Engineer: The target is a Streptomyces protein of peptidase inhibitor family I36: MGHTGRCASSHICLYYGSGESGAKFTRAYDDNSAKITLAIPDLAGYTFDSSGSGAGQAVKNNAASAEIYGSHCSMWVYYNSNYGGNIDYFGDSSYGQLWYTYNQNASLKAGCP

The starting nanobody, numbered sequentially along its chain, is: EVQLQESGGGLVQAGGSLRLSCAASGSILSDYGVGWYRQAPGKQREVVAVITNDGDTRYVDSVKGRFTISRDNAKNTVYLQMNSLKPEDTAVYYCNVWSVEDVFLVEWGKGTLVTVSS

A model of the two together, with the target as the first chain:
């Protein structure tokens, strides 16, 4: 079974709930550049800004699933700030659970080759 | 530069088994995390299973107990053993890699089609 795409084209999404459910946090990346174009070294200070379970809560250390929507593009979600620790990787318009960074998501990068 | 090639797909009856292979050239897979992904027609690509460079594995709930990801470092290949296949497992399966120490961007392969008939 596929996913019902809640992430806009050329964006990443972090979701409060498992299965890409609940409120989301989303940011654009530039899919026209062959490099990393989105880099958030610390997710502190961001909130889930859509409706749904978890709306208005902090994003850092509080996400359960993630998505990137963009052909050939990748996202790395990190356990620690400043791109350290364990990683959950998503590529080529993929989605899934945060296994290694579940409720420990502290930084992220996204970009395209 | 890393180049990836998926193989092992085909047509199989429900309840059957297939083994997919992810072979790499230009780099050593044992230095990377490797994931299997699947994309059914008209759907986004789902993360199915991952194996880290040090051998830890994780699976999406819908395949736990049926699929096994494994690594053969001598052959520079990662496998996805798929047992007890169901029609809902029908998809194009892809592999990709990531580094735990550095960020780099790898072109995806063409994937391998798995069709599970009822």
């Amino acid at each position: 079974m596929g996913h019902t795409g809640r992430c806009a084209s050329s964006h990443i999404c972090l979701y409060y709930g498992s299965g890409e459910s609940g409120a989301k946090f989303t940011r654009a990346y530039d899919d026209n550049s062959a490099k990393i174009t989105l880099a958030i070294p610390d997710l502190a200070g961001y909130t889930f800004d859509s409706s749904g379970s978890g709306a208005g809560q902090a994003v850092k250390n509080n996400a359960a699933s993630a998505e990137i929507y963009g052909s050939h593009c990748s996202m790395w979600v990190y356990y620690n700030s400043n791109y350290g620790g364990n990683i959950d990787y998503f590529g080529d318009s993929s989605y899934g659970q945060l296994w290694y960074t579940y409720n420990q998501n502290a930084s992220l990068k996204a970009g395209c080759p | 530069e890393v180049q990836l090639q998926e193989s092992g797909g085909g047509l199989v009856q429900a309840g059957g088994s297939l083994r997919l292979s992810c072979a790499a050239s230009g780099s050593i897979l044992s230095d990377y995390g490797v994931g299997w992904y699947r994309q059914a027609p008209g759907k986004q690509r789902e993360v199915v299973a991952v194996i880290t460079n040090d051998g830890d594995t994780r699976y999406v709930d819908s395949v736990k107990g049926r699929f096994t990801i494994s690594r053969d470092n001598a052959k520079n290949t990662v496998y996805l053993q798929m047992n007890s296949l169901k029609p809902e497992d029908t998809a194009v399966y892809y592999c990709n890699v990531w580094s735990v120490e550095d960020v780099f961007l790898v072109e995806w392969g063409k994937g391998t089609l798995v069709t599970v008939s009822s």

Where does it sit?

Analyst: On a patch of strands and loops. Its framework runs alongside target Ser93 to Tyr95, CDR2 covers target Trp99 and Tyr100, and CDR3 lies over target Trp76 and Tyr89. All structures and effects here come from comparing predicted interfaces, not from measurement.

Engineer: What do T52Q and W98Y do?

Analyst: They are predicted to stabilize the complex. In CDR2, the longer Gln52 keeps threonine's contact with target Tyr100 and reaches a hydrogen bond to target Asn86. In CDR3, Tyr98 rests on target Tyr89, as tryptophan does, and adds target Ile87. Either swap could be responsible, and both enter the parent sequence, the best design so far.

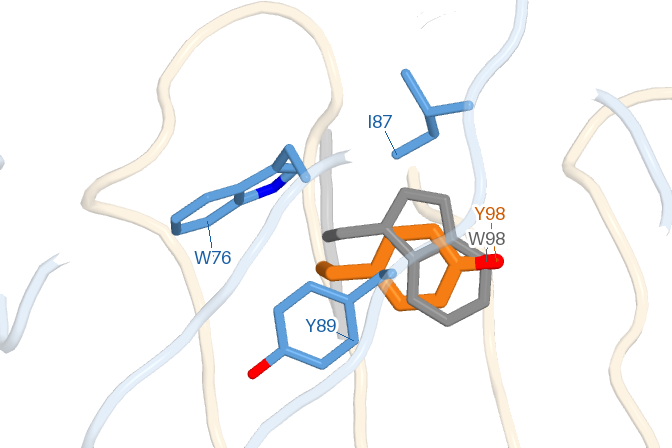
W98Y, with the old side chain gray, the new one orange, and target Trp76, Ile87 and Tyr89 blue. Throughout, dashed lines are the polar contacts of just the one model drawn; the text follows the consensus of the predictions, so the two can differ.

Engineer: And S99P with V106Y, in CDR3?

Analyst: Predicted affinity decreases. Pro99 meets target Tyr89, whereas serine only grazes target Trp76, but Tyr106 gives up valine's packing on both rings. The pose shifts and some framework contacts go, perhaps through proline's rigidity or tyrosine's bulk.

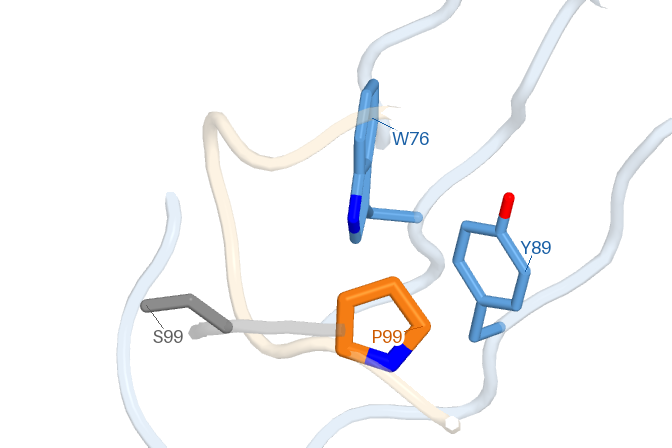
S99P beside target Trp76 and Tyr89.

Engineer: What about N96L and F104I?

Analyst: A large predicted loss. Leu96 sits closer against target Tyr89 than asparagine does, but Ile104 abandons phenylalanine's contacts with target Lys35 and Pro113 and just brushes target Trp76. The cost can't be assigned to either CDR3 swap.

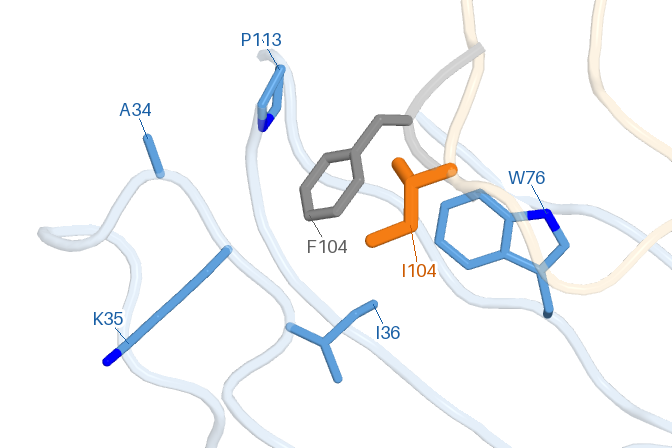
F104I with target Lys35, Trp76 and Pro113.

Engineer: How do Y59S and Y98V fare?

Analyst: They are predicted to destabilize the complex greatly, leaving no reliable pose. Binder Tyr59, in CDR2, hardly reaches target Trp99, whereas binder Tyr98 covers target Ile87 and Tyr89, a span valine may be too short for.

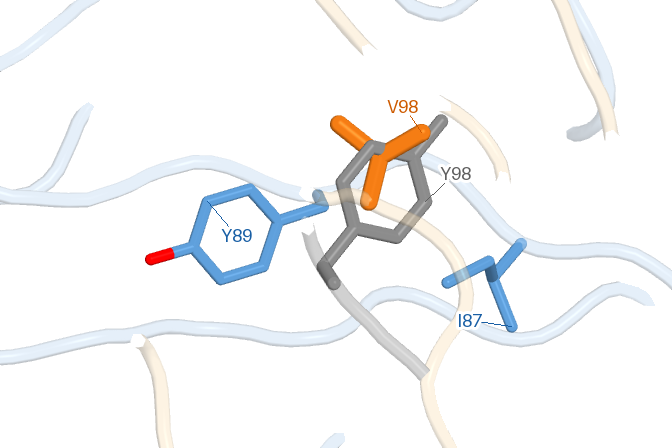
Y98V overlaid on the parent's pose, near target Ile87 and Tyr89.

Engineer: Next, Q52R, V103R and F104Y?

Analyst: Predicted affinity decreases sharply, and the binder's placement becomes uncertain. Arg52 replaces the hydrogen-bond partner of target Asn86, Arg103 puts charge where valine touches target Ile36 and Trp76, and Tyr104 adds a hydroxyl to the ring beside target Pro113. Any could contribute.

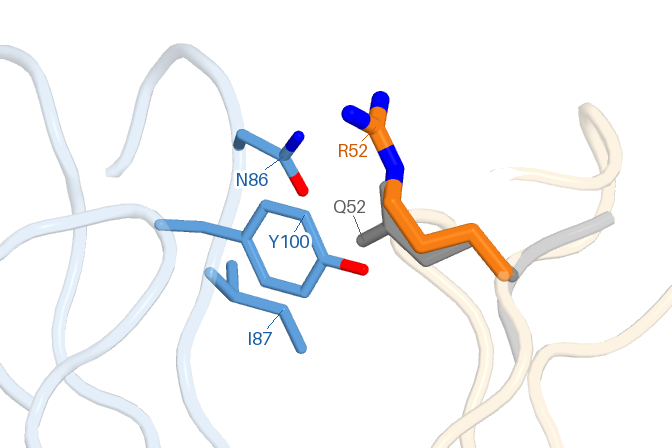
Q52R overlaid on the parent's pose, near target Asn86, Ile87 and Tyr100.

Engineer: What happens with V100T and E101T in CDR3?

Analyst: A predicted gain, and both join the parent sequence. Thr100, shaped like valine but more polar, stays on target Ile87, and its backbone hydrogen-bonds to target Tyr78. Thr101 skims target Trp76 and Tyr78, where glutamate has no lasting contact. Small, uncharged residues may settle more easily beside these rings.

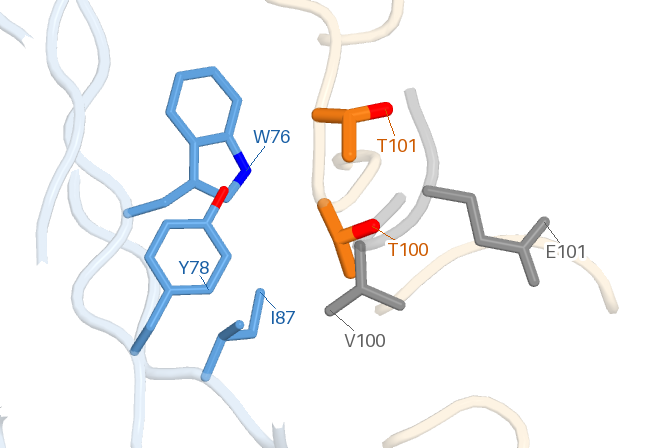
V100T and E101T with target Trp76, Tyr78 and Ile87.

Engineer: And N53L with R58K, in CDR2?

Analyst: This round is predicted to be neutral, so the parent sequence stays. Neither residue at binder position 53 engages the target. Lys58 loses arginine's hydrogen bond to the backbone of target Trp99 but still lies against that residue and target Tyr100, suggesting the bond is dispensable.

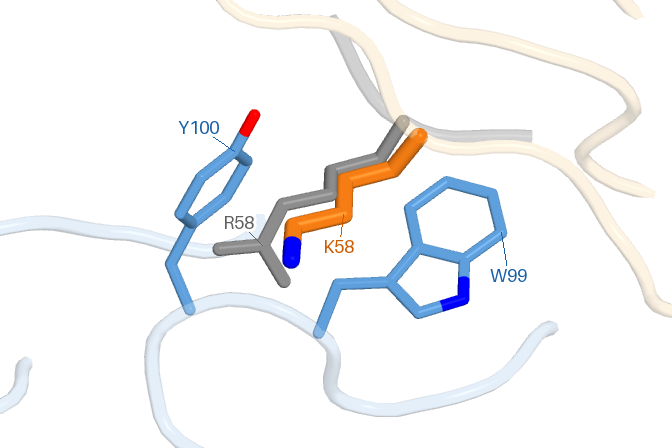
R58K against target Trp99 and Tyr100.

Engineer: What about G33N, R58K and F104D?

Analyst: They are predicted to be beneficial, and all three enter the parent sequence. Asn33, in CDR1, lightly touches target Ile87, which glycine doesn't. Lys58 again keeps the packing without the hydrogen bond. Asp104 leaves phenylalanine's contacts with target Ala34 and Pro113 and makes no stable replacements. The contacts don't explain this gain.

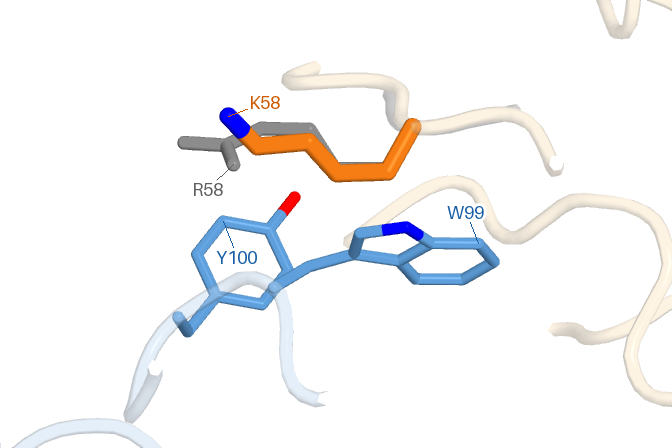
R58K beside target Trp99 and Tyr100.

Engineer: How do N33G and T100V compare?

Analyst: These reversions are predicted to be strongly deleterious. Gly33 loses its light contact with target Ile87, Val100 loosens from the same residue, and binder Ser99 loses a backbone hydrogen bond to target Trp76. CDR3 may be less well seated, despite some added framework contacts.

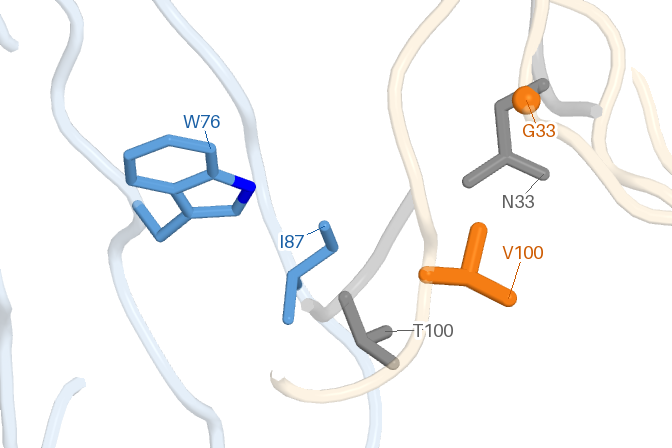
T100V and N33G with target Trp76 and Ile87.

Engineer: Then K58T, Y59V and Y98T?

Analyst: A steep predicted loss, with no dependable pose. Short, branched side chains replace the lysine lying on target Trp99 and Tyr100, the peripheral binder Tyr59, and the ring covering target Ile87 and Tyr89. Lost reach is a plausible cause.

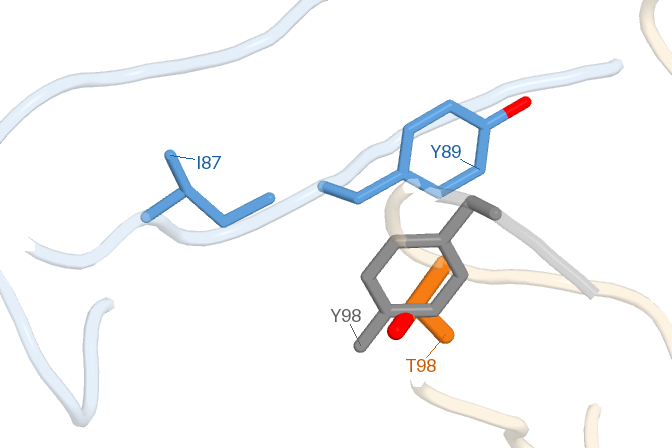
Y98T overlaid on the parent's pose, near target Ile87 and Tyr89.

Engineer: What do T100V and V103N do?

Analyst: Predicted affinity decreases greatly, and no clear pose emerges. Val100 removes a hydroxyl beside target Ile87. Asn103 brings a polar amide to target Trp76, Cys112 and Pro113, a largely nonpolar patch that probably suits valine better.

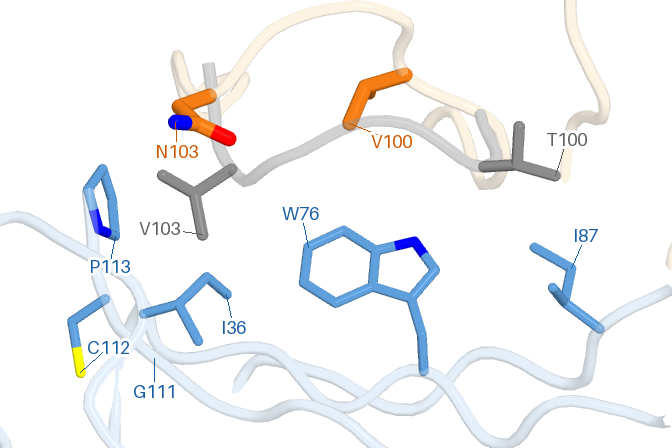
V103N and T100V overlaid on the parent's pose, near target Trp76, Ile87, Cys112 and Pro113.

Engineer: And K58V with V103Y?

Analyst: The pair is predicted to destabilize the complex severely, leaving its arrangement unresolved. Valine may fall short of lysine's reach to target Trp99 and Tyr100, while tyrosine may crowd the space between target Trp76 and Pro113.

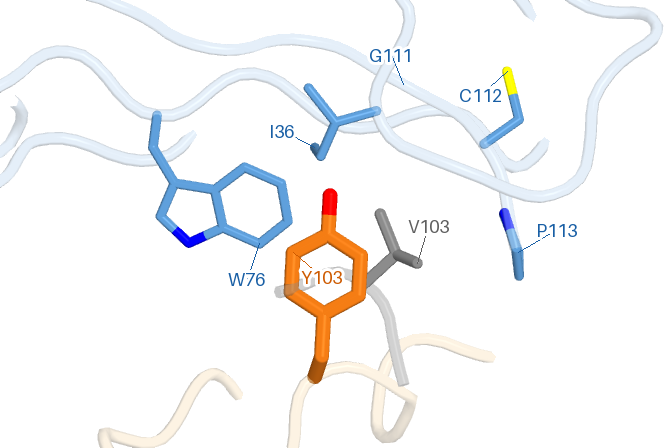
V103Y overlaid on the parent's pose, near target Trp76, Cys112 and Pro113.

Engineer: What about Y98V with T100V?

Analyst: A major predicted loss, without a trustworthy pose. Both swaps alter residues resting on target Ile87, and the first also takes a ring away from target Tyr89. Nonpolar character alone seems insufficient here.

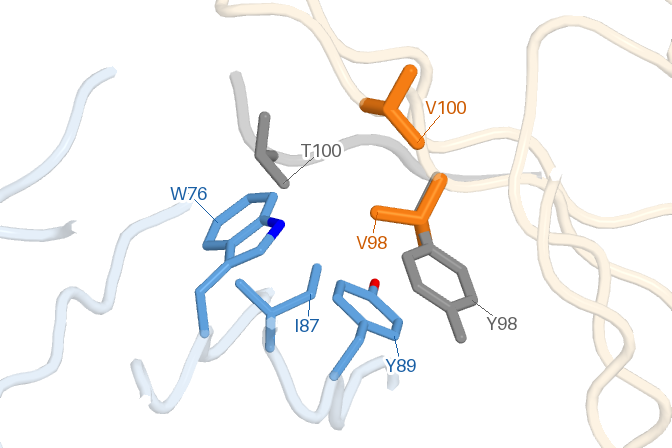
Y98V and T100V overlaid on the parent's pose, near target Trp76, Ile87 and Tyr89.

Engineer: How do T100I and V106F fare?

Analyst: They are predicted to be highly deleterious, and the binder finds no settled position. Isoleucine trades threonine's hydroxyl for bulk at target Ile87, and phenylalanine may not fit where valine nestles against target Trp76 and Tyr89.

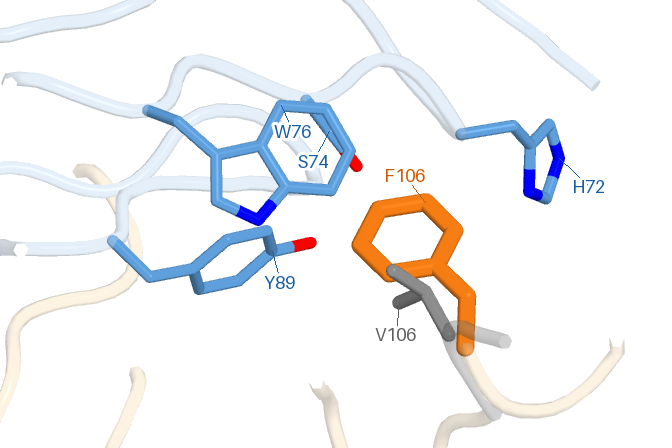
V106F overlaid on the parent's pose, near target Ser74, Trp76 and Tyr89.

Engineer: Next, N96D, S99T and T101I?

Analyst: Predicted affinity decreases steeply, with the pose in doubt. Asp96 puts charge near target Tyr89, Thr99 adds branching where serine's backbone bonds to target Trp76, and Ile101 enlarges a residue grazing that tryptophan. Their effects can't be separated.

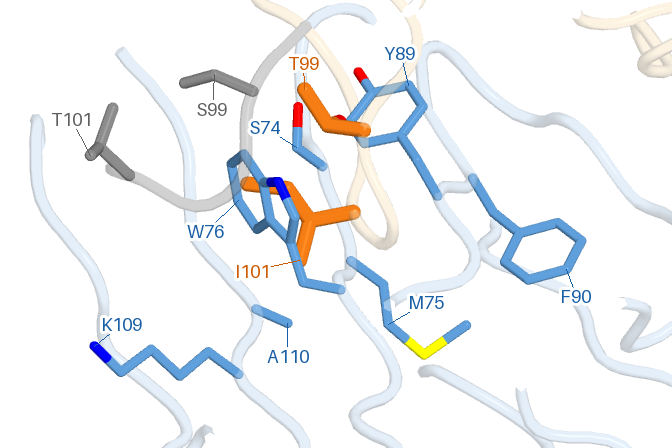
T101I and S99T overlaid on the parent's pose, near target Trp76, Tyr89 and Lys109.

Engineer: And S99R with V106K?

Analyst: A large predicted loss, with no convincing placement. Long, positive side chains replace the serine bonded to target Trp76 and the valine against target Trp76 and Tyr89. Crowding or buried charge could be responsible.

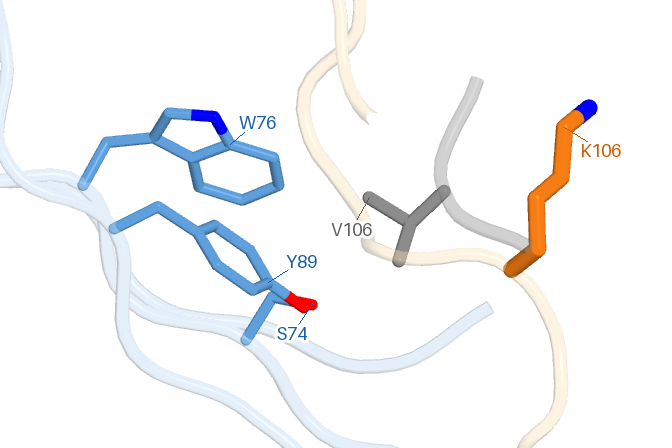
V106K overlaid on the parent's pose, near target Ser74, Trp76 and Tyr89.

Engineer: What happens with N96Y and V106L?

Analyst: They are predicted to destabilize the complex markedly, and the pose is unreliable. Both enlarge residues beside target Tyr89, where asparagine makes slight contact and valine packs, so room may be limited.

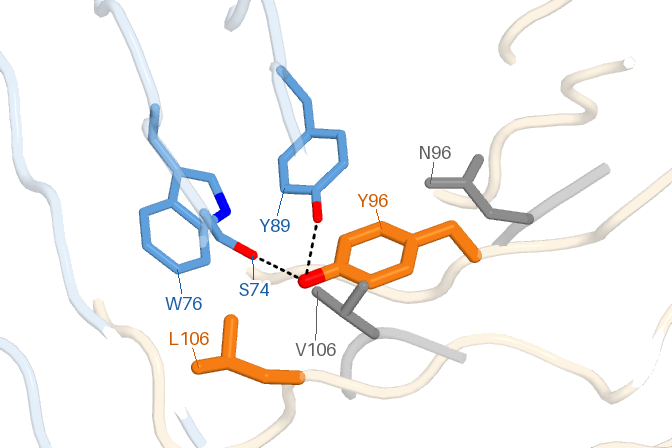
V106L and N96Y with target Ser74, Trp76 and Tyr89.

Engineer: What about Y59I, Y98H and S99N?

Analyst: Predicted affinity decreases sharply, and the binder sits differently. His98 leaves target Ile87 and Tyr89 to hydrogen-bond with target Trp76 and Tyr78. Asn99's backbone bonds to target Lys109 instead of Trp76, and Ile59 brushes target Asn86 rather than Trp99. The new bonds apparently don't replace the old packing.

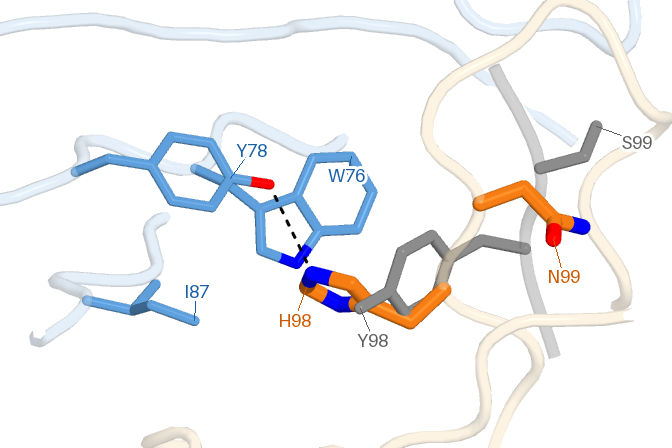
Y98H and S99N, with the old binder laid onto the new pose, near target Trp76, Tyr78 and Ile87.

Engineer: Which design is best overall?

Analyst: The one carrying G33N, T52Q, R58K, W98Y, V100T, E101T and F104D, a large predicted gain over the start with a confidently modelled interface: EVQLQESGGGLVQAGGSLRLSCAASGSILSDYNVGWYRQAPGKQREVVAVIQNDGDTKYVDSVKGRFTISRDNAKNTVYLQMNSLKPEDTAVYYCNVYSTTDVDLVEWGKGTLVTVSS

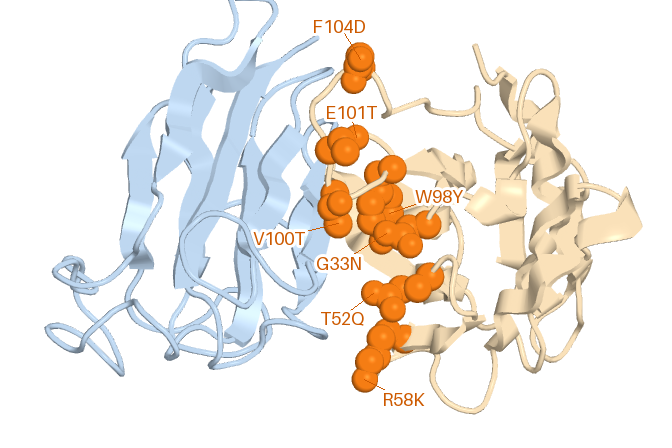
The final complex, target pale blue and binder pale orange, with side chains that differ from the start as orange spheres.

Engineer: So what does this target want?

Analyst: The predictions favor a framework whose Arg45 and Val47 pair with the backbone at target Ser93 and Tyr95, with Arg45 salt-bridged to target Asp92 and Gln44 hydrogen-bonded to target Glu67. Those binder positions go unvaried here. In CDR2, they favor glutamine at 52 for target Asn86, and a long lysine or arginine at 58 across target Trp99 and Tyr100.

In CDR3, they favor Tyr98 over target Ile87 and Tyr89, a small Ser99, threonine at 100, and compact valines at 103 and 106 against target Trp76, while binder Asp102 pairs with target Lys109. They disfavor shrinking binder positions 58 or 98, removing the hydroxyl at 100, and adding bulk or charge at 96, 99, 103 or 106. Every round combines swaps, so these preferences remain inferences.